The target was the beta subunit of integration host factor from Alphaproteobacteria, a protein that bends DNA. Its binding site comprised a largely hydrophobic helical surface, an exposed strand edge and part of a C-terminal helix.

Target sequence: MLKSQIIDKLHEKYSNLKVEDIESIFDNFIKILVNNLKEGKNIEIRGFGTISKKLNKEKFVRNPKTNEKLFKKNSFKLHFKIGKILHRKINPINEEE

Starting minibinder, 75 residues: DNMTVRANFGRMSDAEREAELQSLLRESRATTSPRRRAILTVTQAVLLMLSARGIQPEGFEVRFRNPDDPDDDDQ

Folding the sequences together gives this model.
């Protein structure tokens, strides 16, 4: 889902929240994630999940479409581990149906 | 415990949820603590993301933790 689609949907739902306020919340959230991950801290949200960084080691990979070898440098990726409480809410439907 | 979403947020009407989000915005603007402001911002973002997906949030708590701490995802 695109950022603009999410912001539009939220503004439709909460018409008294300004679009610029919604955008600001998400922009600041990203900054907070990046800053804490740079410091080596995880962002733990009990009842939702944990956001961390994970090292992708250097390796050669093949492009599955072209079969061309590519060199992939060391990098970090974001890793989200879903919490048990949120997992139950997504999977059981009896609360919403 | 730094910030806990109220357990009944998912049972609120859209108008009540909007009022709660506005209260969180007001608190984030009033606080002099950069750490508390960050926690409130993450809380607001999570509530908005769940609302956009139609998921009713339960109580949750935001923490910034070292990766050396014990894994505690059973909470």
């Amino acid at each position: 889902m695109l950022k603009s689609q999410i912001i539009d949907k939220l503004h439709e739902k909460y018409s008294n929240l300004k679009v610029e306020d919604i955008e600001s919340i998400f922009d600041n959230f990203i900054k907070i994630l990046v800053n804490n991950l740079k410091e080596g801290k995880n962002i733990e949200i009990r009842g939702f999940g944990t956001i961390s960084k994970k090292l992708n080691k250097e390796k050669f990979v093949r492009n599955p479409k072209t079969n061309e070898k590519l060199f992939k440098k060391n990098s970090f990726k974001l890793h989200f581990k879903i919490g048990k409480i949120l997992h139950r809410k997504i999977n059981p439907i009896n609360e919403e149906e | 415990d730094n910030m806990t979403v109220r357990a009944n947020f998912g049972r609120m009407s859209d108008a009540e949820r909007e009022a709660e989000l506005q209260s969180l915005l007001r608190e984030s603007r009033a606080t002099t603590s950069p750490r508390r402001r960050a926690i409130l911002t993450v809380t607001q973002a999570v509530l908005l993301m769940l609302s956009a997906r139609g998921i009713q949030p339960e109580g949750f708590e935001v923490r910034f933790r070292n990766p050396d701490d014990p894994d505690d995802d059973d909470q």

The binder's first helix lay along target Lys13 to Ile25, its second helix covered target Phe26, Phe29 and Phe48, and its strand paired with target Asn42 to Arg46. Residues below belong to the binder unless assigned to the target. All structures and outcomes were computational predictions, and none was tested experimentally.

## Mutant 1: D1S/N66Y

D1S/N66Y was predicted to leave the binder holding the target more tightly than the starting design did. Asn66 had only grazed target Gly40 and Lys41, whereas Tyr66 packed against both, although Pro67 lost its contact. Position 1 made no lasting contact in either form, so the aromatic ring was the likelier contributor. This mutant became the current lead.

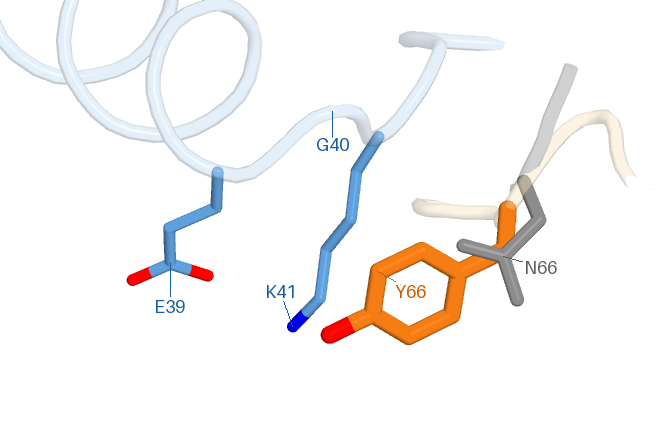
N66Y, with the old side chain in gray, the new one in orange and target Glu39, Gly40 and Lys41 in blue. Here and below, any dashes link polar atoms that lie close in one sampled model; the discussion ignores those that don't recur across predictions.

## Mutant 2: E18W/A38N/F64Q

For E18W/A38N/F64Q, predicted binding deteriorated sharply, and the lead was kept. No reliable pose emerged, leaving only the old contacts to interpret. Glu18 had hydrogen-bonded to the backbone of target Ser15 to Leu17, while Ala38 and Phe64 had covered target Ile32. Losing those bonds, or placing polar amides on a hydrophobic patch, could have been responsible.

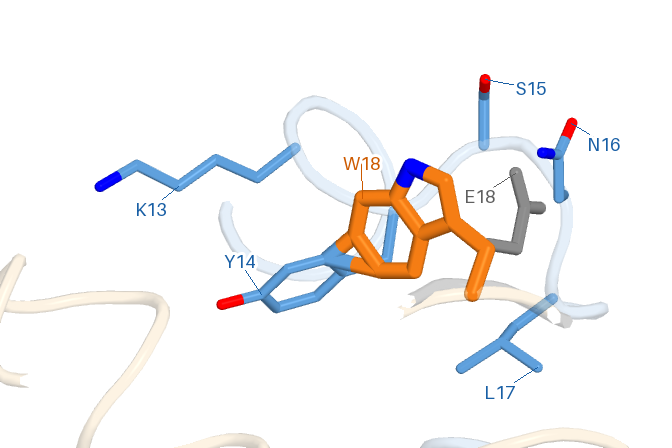
E18W beside target Lys13 to Leu17.

## Mutant 3: D14E/M49E/R65Q

With D14E/M49E/R65Q in place, the modelled binder underperformed the current lead. Glu14 kept the salt bridge to target Lys13, but Gln65 lost the one to target Glu44. Met49 had rested on target Phe26 and Phe29, whereas Glu49 only brushed the former, suggesting that a carboxylate suited this aromatic surface poorly.

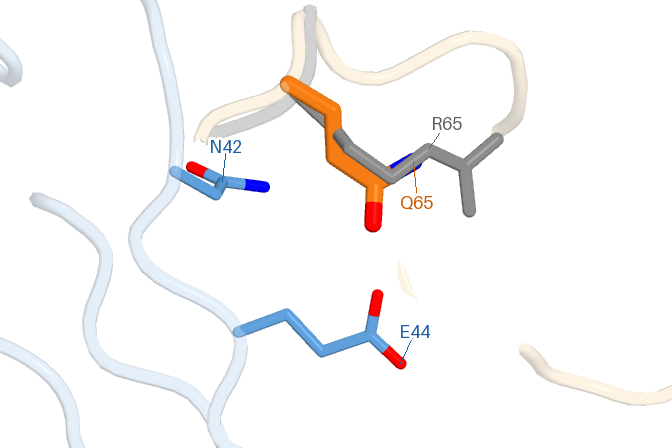
R65Q with target Asn42 and Glu44.

## Mutant 4: Q44M/G59A

In simulations, Q44M/G59A was predicted to bind more favorably than the current lead, which it replaced. Met44 lay on target Ile25 as glutamine had, plausibly offering a better hydrophobic match. Loop position 59 still scarcely reached target Arg46, but neighboring Glu58 gained a salt bridge to target Lys89. Either substitution could have helped.

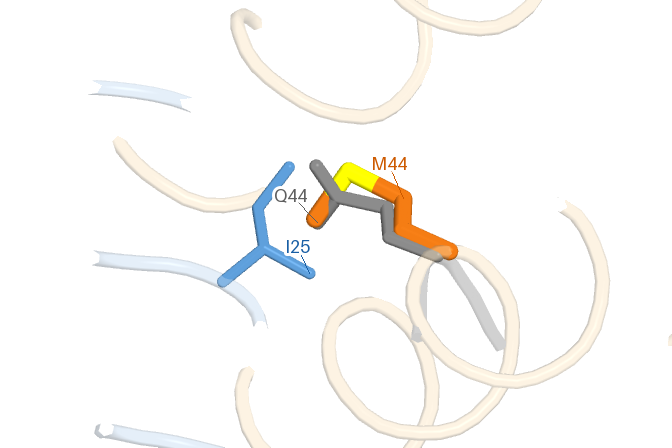
Q44M against target Ile25.

## Mutant 5: Q22M/F60E/V62R

Recognition of the target was predicted to deteriorate with Q22M/F60E/V62R. Met22 traded a hydrogen bond to the backbone of target Asn16 for packing. Phe60 and Val62 had both covered target Ile45, but their charged replacements made no stable contact, and the pose shifted. Uncovering that hydrophobic residue was a likely cost.

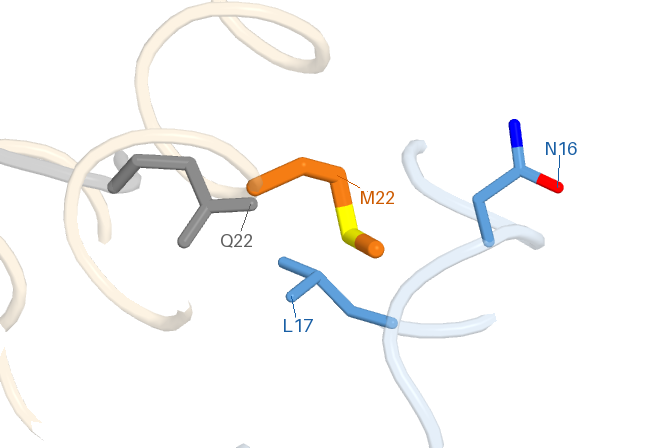
Q22M near target Asn16 and Leu17, with the old binder laid onto the new pose.

## Mutant 6: V42M/F60Q

V42M/F60Q was computed to be about as good a binder as the current lead, which was retained. Met42 kept target Phe29 and exchanged target Ile45 for Ile32 and Leu33. Gln60 only skimmed target Ile45, but Val46 now packed there, perhaps compensating.

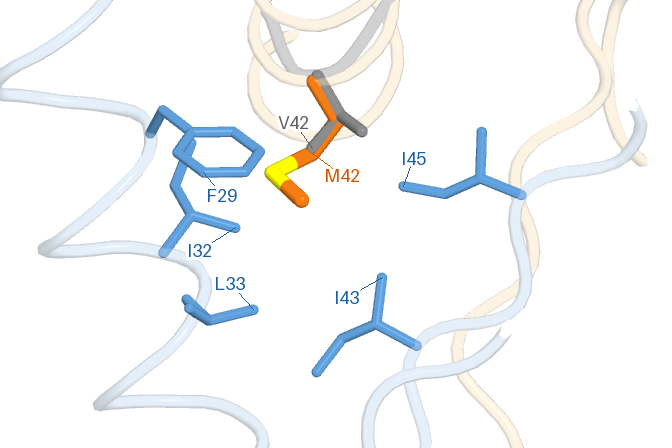
V42M among target Phe29, Ile32, Leu33, Ile43 and Ile45.

## Mutant 7: V42L/F60E

V42L/F60E was predicted to leave the binder attached far less tightly. Leu42 contacted target Phe29 and Ile32, and Glu60 hardly met target Arg46. These contacts resembled those of mutant 6 and did not explain so large a loss. An added negative charge between Glu58 and Glu61 may have been unfavorable, although Leu42 could not be excluded.

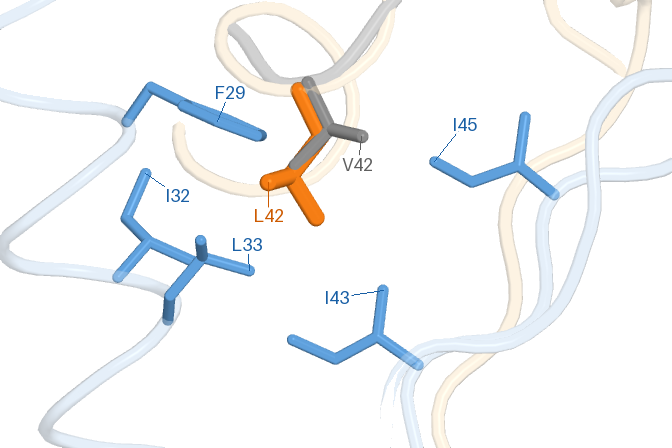
V42L among target Phe29, Ile32, Leu33, Ile43 and Ile45.

## Mutant 8: L21V/R29Y/L50E

For L21V/R29Y/L50E, computed binding fell far below that of the current lead. The shorter Val21 lost target Tyr14, and Tyr29 replaced a salt bridge to target Asp21 with a hydrogen bond. Glu50 remained against target Phe48, probably paying to strip water from its charge.

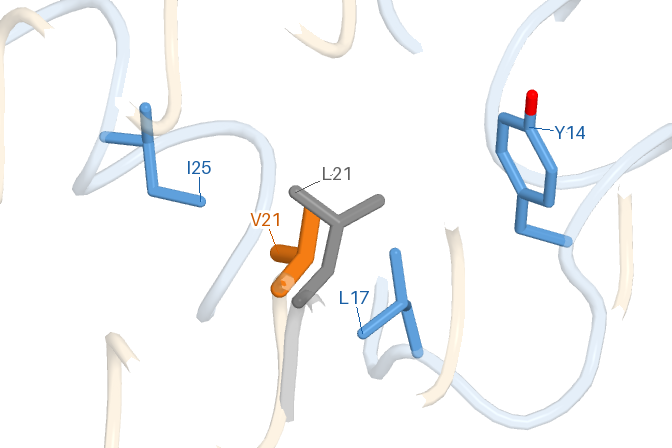
L21V with target Tyr14, Leu17 and Ile25.

## Mutant 9: R29K/L50A/Y66N

Carrying R29K/L50A/Y66N, the binder fell short of the current lead in the predictions. Lys29 preserved the salt bridge to target Asp21. However, Ala50 no longer reached target Phe48, and Asn66 made only glancing contact with target Gly40 and Lys41, so reduced packing was a plausible cause.

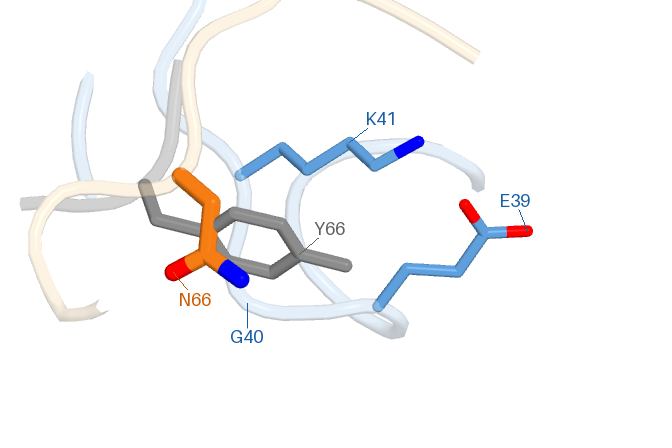
Y66N beside target Glu39, Gly40 and Lys41.

## Mutant 10: R63E/R65T

In the modelled complex, R63E/R65T bound less favorably than the current lead. Both strand positions kept their backbone hydrogen bonds, pointing to the side chains. Glu63 brought a like charge near target Glu44, and Thr65 lost arginine's packing against that residue. A salt bridge gained between Glu61 and target Arg46 apparently did not compensate.

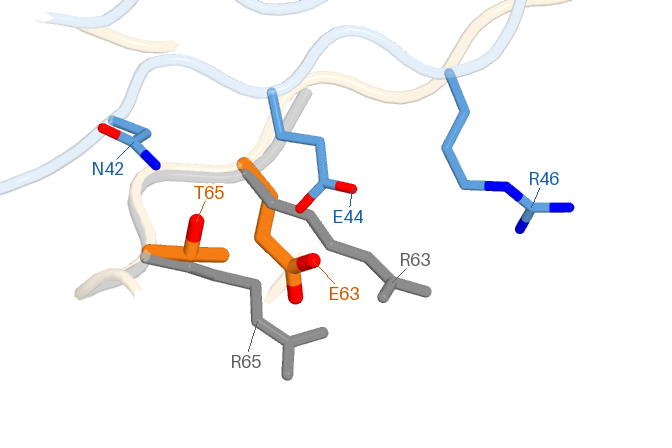
R63E/R65T opposite target Asn42, Glu44 and Arg46.

## Mutant 11: E18F/F60I

With E18F/F60I, recognition was expected to continue essentially unaltered, and the lead stood. Phe18 stayed against target Tyr14 and Asn16 without glutamate's hydrogen bonds, while position 60 moved from target Ile45 to Gly47. New packing elsewhere, including Leu50 on target Leu86, may have offset the losses.

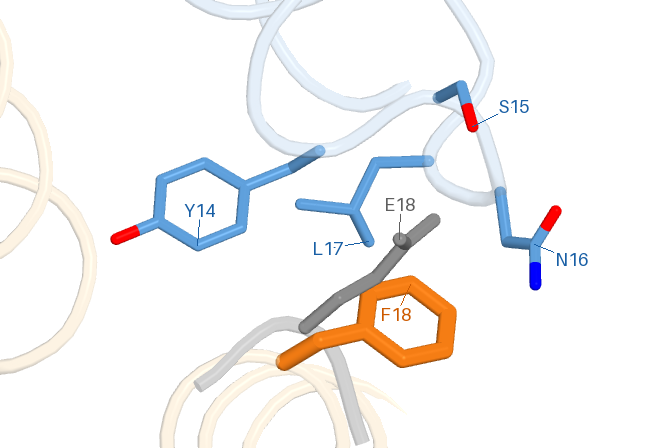
E18F beside target Tyr14 to Leu17.

## Mutant 12: R29K/T41L/Q56W

R29K/T41L/Q56W was a worse predicted binder than the current lead. Lys29 still paired with target Asp21, and Leu41 exchanged target Phe29 for Ile25. Trp56 kept a backbone hydrogen bond to target Lys89 without adding packing, while Glu58 lost its salt bridge to that lysine. No single cause could be identified.

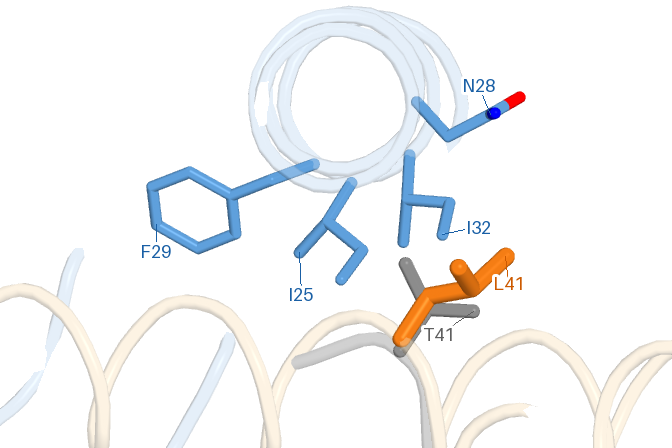
T41L with target Ile25, Asn28, Phe29 and Ile32.

## Mutant 13: L48V/R65I

L48V/R65I was predicted to leave the binder less tightly bound. Leu48 had spanned target Leu10, Tyr14, Ile25 and Phe26, and valine no longer reached the tyrosine. Ile65 retained arginine's contacts, suggesting that underfilling at position 48 mattered, though neither substitution was tested alone.

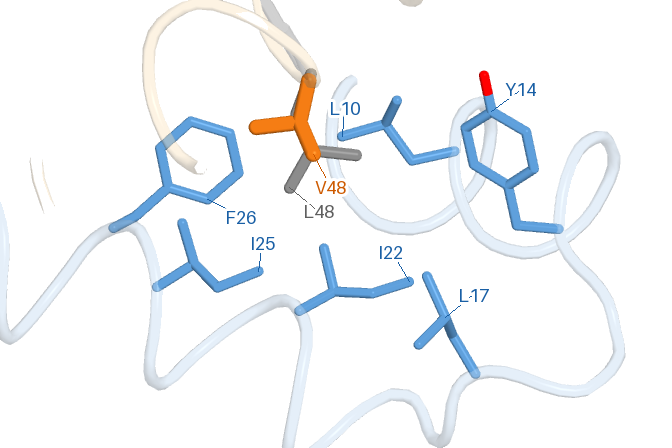
L48V among target Leu10, Tyr14, Ile25 and Phe26.

## Mutant 14: A45L/E58M

For A45L/E58M, predicted binding remained about the same, and neither substitution was carried forward. Leu45 added target Ile25, and Met58 traded the salt bridge to target Lys89 for packing on target Leu86. Meanwhile, Leu48 lost target Phe26 and Met49 lost target Phe29, so packing seemed mainly to have been redistributed.

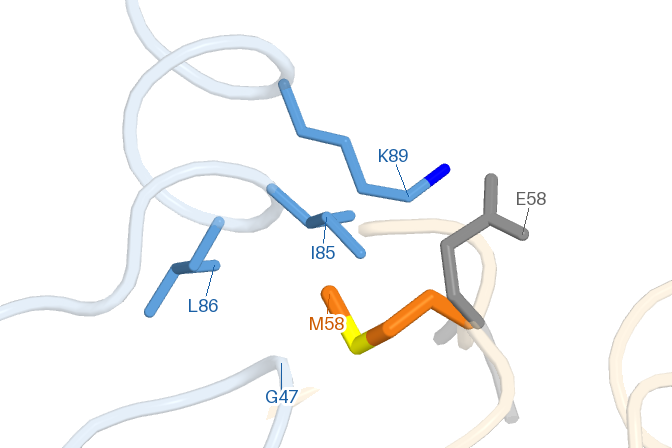
E58M near target Gly47, Ile85, Leu86 and Lys89.

## Mutant 15: L48T/M49F

With L48T/M49F in place, the binder was predicted to underperform the current lead. The small, polar Thr48 retained only target Leu10, and Phe49 contacted target Phe48 instead of Phe26 and Phe29. Ala45 also lost target Phe26, whose reduced coverage probably contributed.

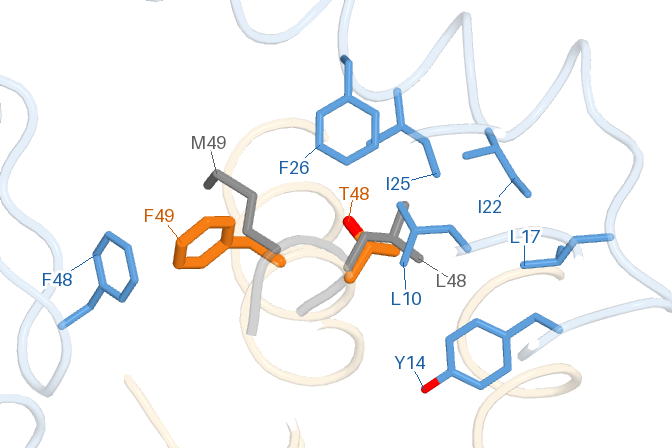
L48T/M49F with target Leu10, Tyr14, Ile25, Phe26 and Phe48.

## Mutant 16: R17S/Y66Q

In simulations, R17S/Y66Q was predicted to bind about as favorably as the current lead, which stayed in place. Ser17 gave up packing on target Tyr14 but removed a positive charge near target Lys13. Gln66 only brushed target Glu39 to Lys41. Reduced repulsion and a new hydrogen bond from Ser51 to target Lys13 may have balanced the lost packing.

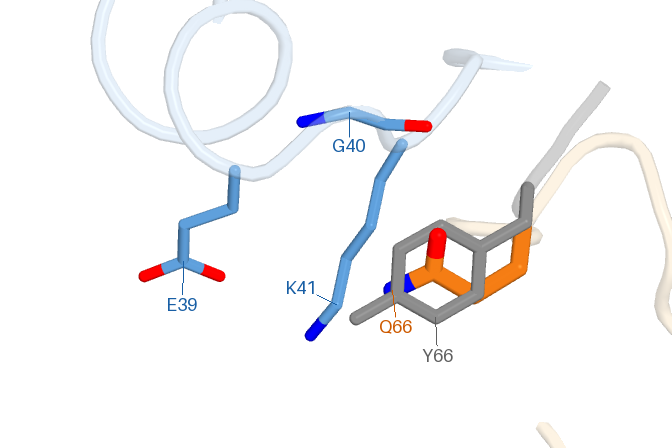
Y66Q beside target Glu39, Gly40 and Lys41.

## Mutant 17: Q22L/R53L/F60P

Recognition was predicted to improve with Q22L/R53L/F60P, which became the current lead. Leu22 packed against target Asn16 and Leu17, forgoing glutamine's hydrogen bond, and position 53 stayed off the interface. Pro60 scarcely met target Ile45, but Val46 took up that contact and Val42 gained target Ile32. The second helix may have seated better, although the three contributions could not be separated.

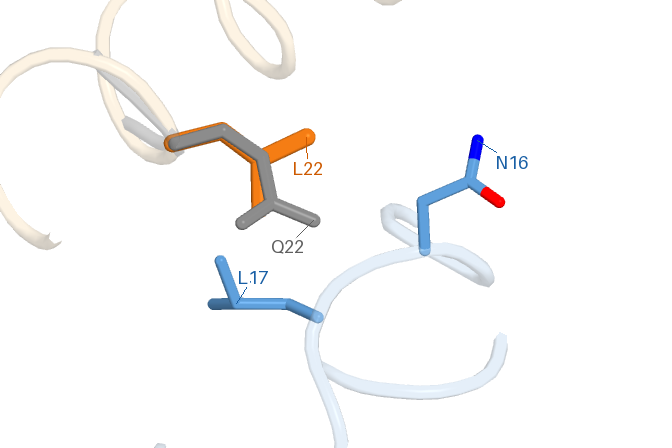
Q22L against target Asn16 and Leu17.

## Mutant 18: M49L/S51P

M49L/S51P was computed to be a worse binder than the current lead. Leu49 kept target Phe26 but lost target Phe29. Pro51 lacked serine's hydrogen bonds to target Lys13 and Tyr14 and, having no backbone amide hydrogen, may also have distorted the helix.

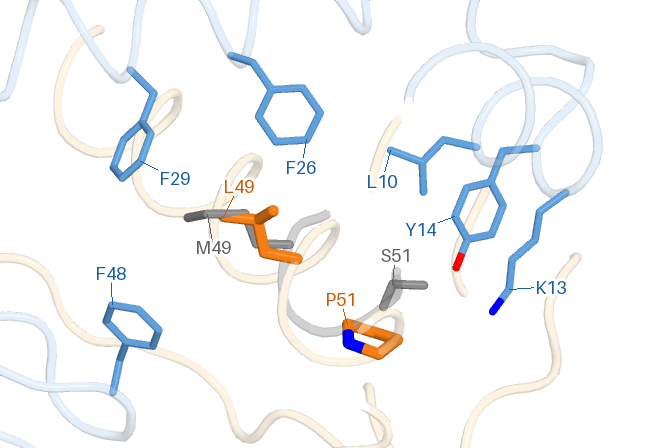
M49L/S51P with target Lys13, Tyr14, Phe26 and Phe29.

## Final design and target preferences

Mutant 17 was the best design overall. It carried D1S/Q22L/Q44M/R53L/G59A/F60P/N66Y and was predicted to bind far better than the starting design, in a confidently modelled pose.

Final sequence: SNMTVRANFGRMSDAEREAELLSLLRESRATTSPRRRAILTVTMAVLLMLSALGIQPEAPEVRFRYPDDPDDDDQ

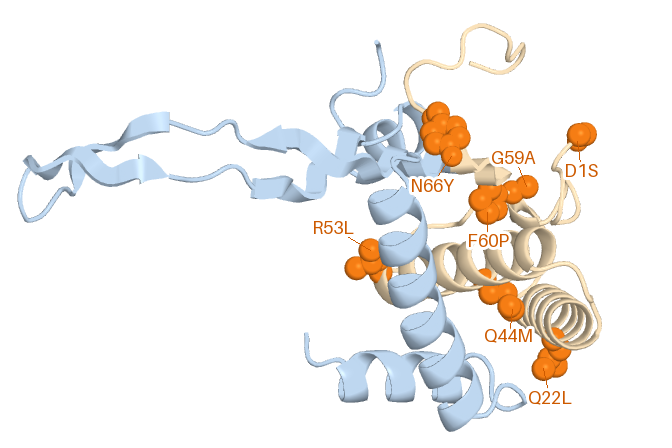
The final complex, with the target in pale blue, the binder in pale orange and side chains differing from the start as orange spheres.

Because every mutant combined substitutions, preferences at single positions remained inferences. The predictions favored a hydrophobic second helix, with Leu48 and Met49 over target Phe26 and its neighbors, Leu50 on target Phe48 and Met44 on target Ile25. They also favored nonpolar side chains at positions 21, 22, 38, 62 and 64. Around this core, they favored Ser51 for hydrogen bonding, Arg29 opposite target Asp21, Arg63 and Arg65 near target Glu44 and, less firmly, Tyr66 against target Gly40 and Lys41. Position 60 tolerated varied uncharged residues.

The predictions disfavored designs with smaller side chains at 48 or 50, replacement of Met49, proline at 51, glutamate at 60 or 63, or charges facing the target's hydrophobic surface at 49, 50 or 62.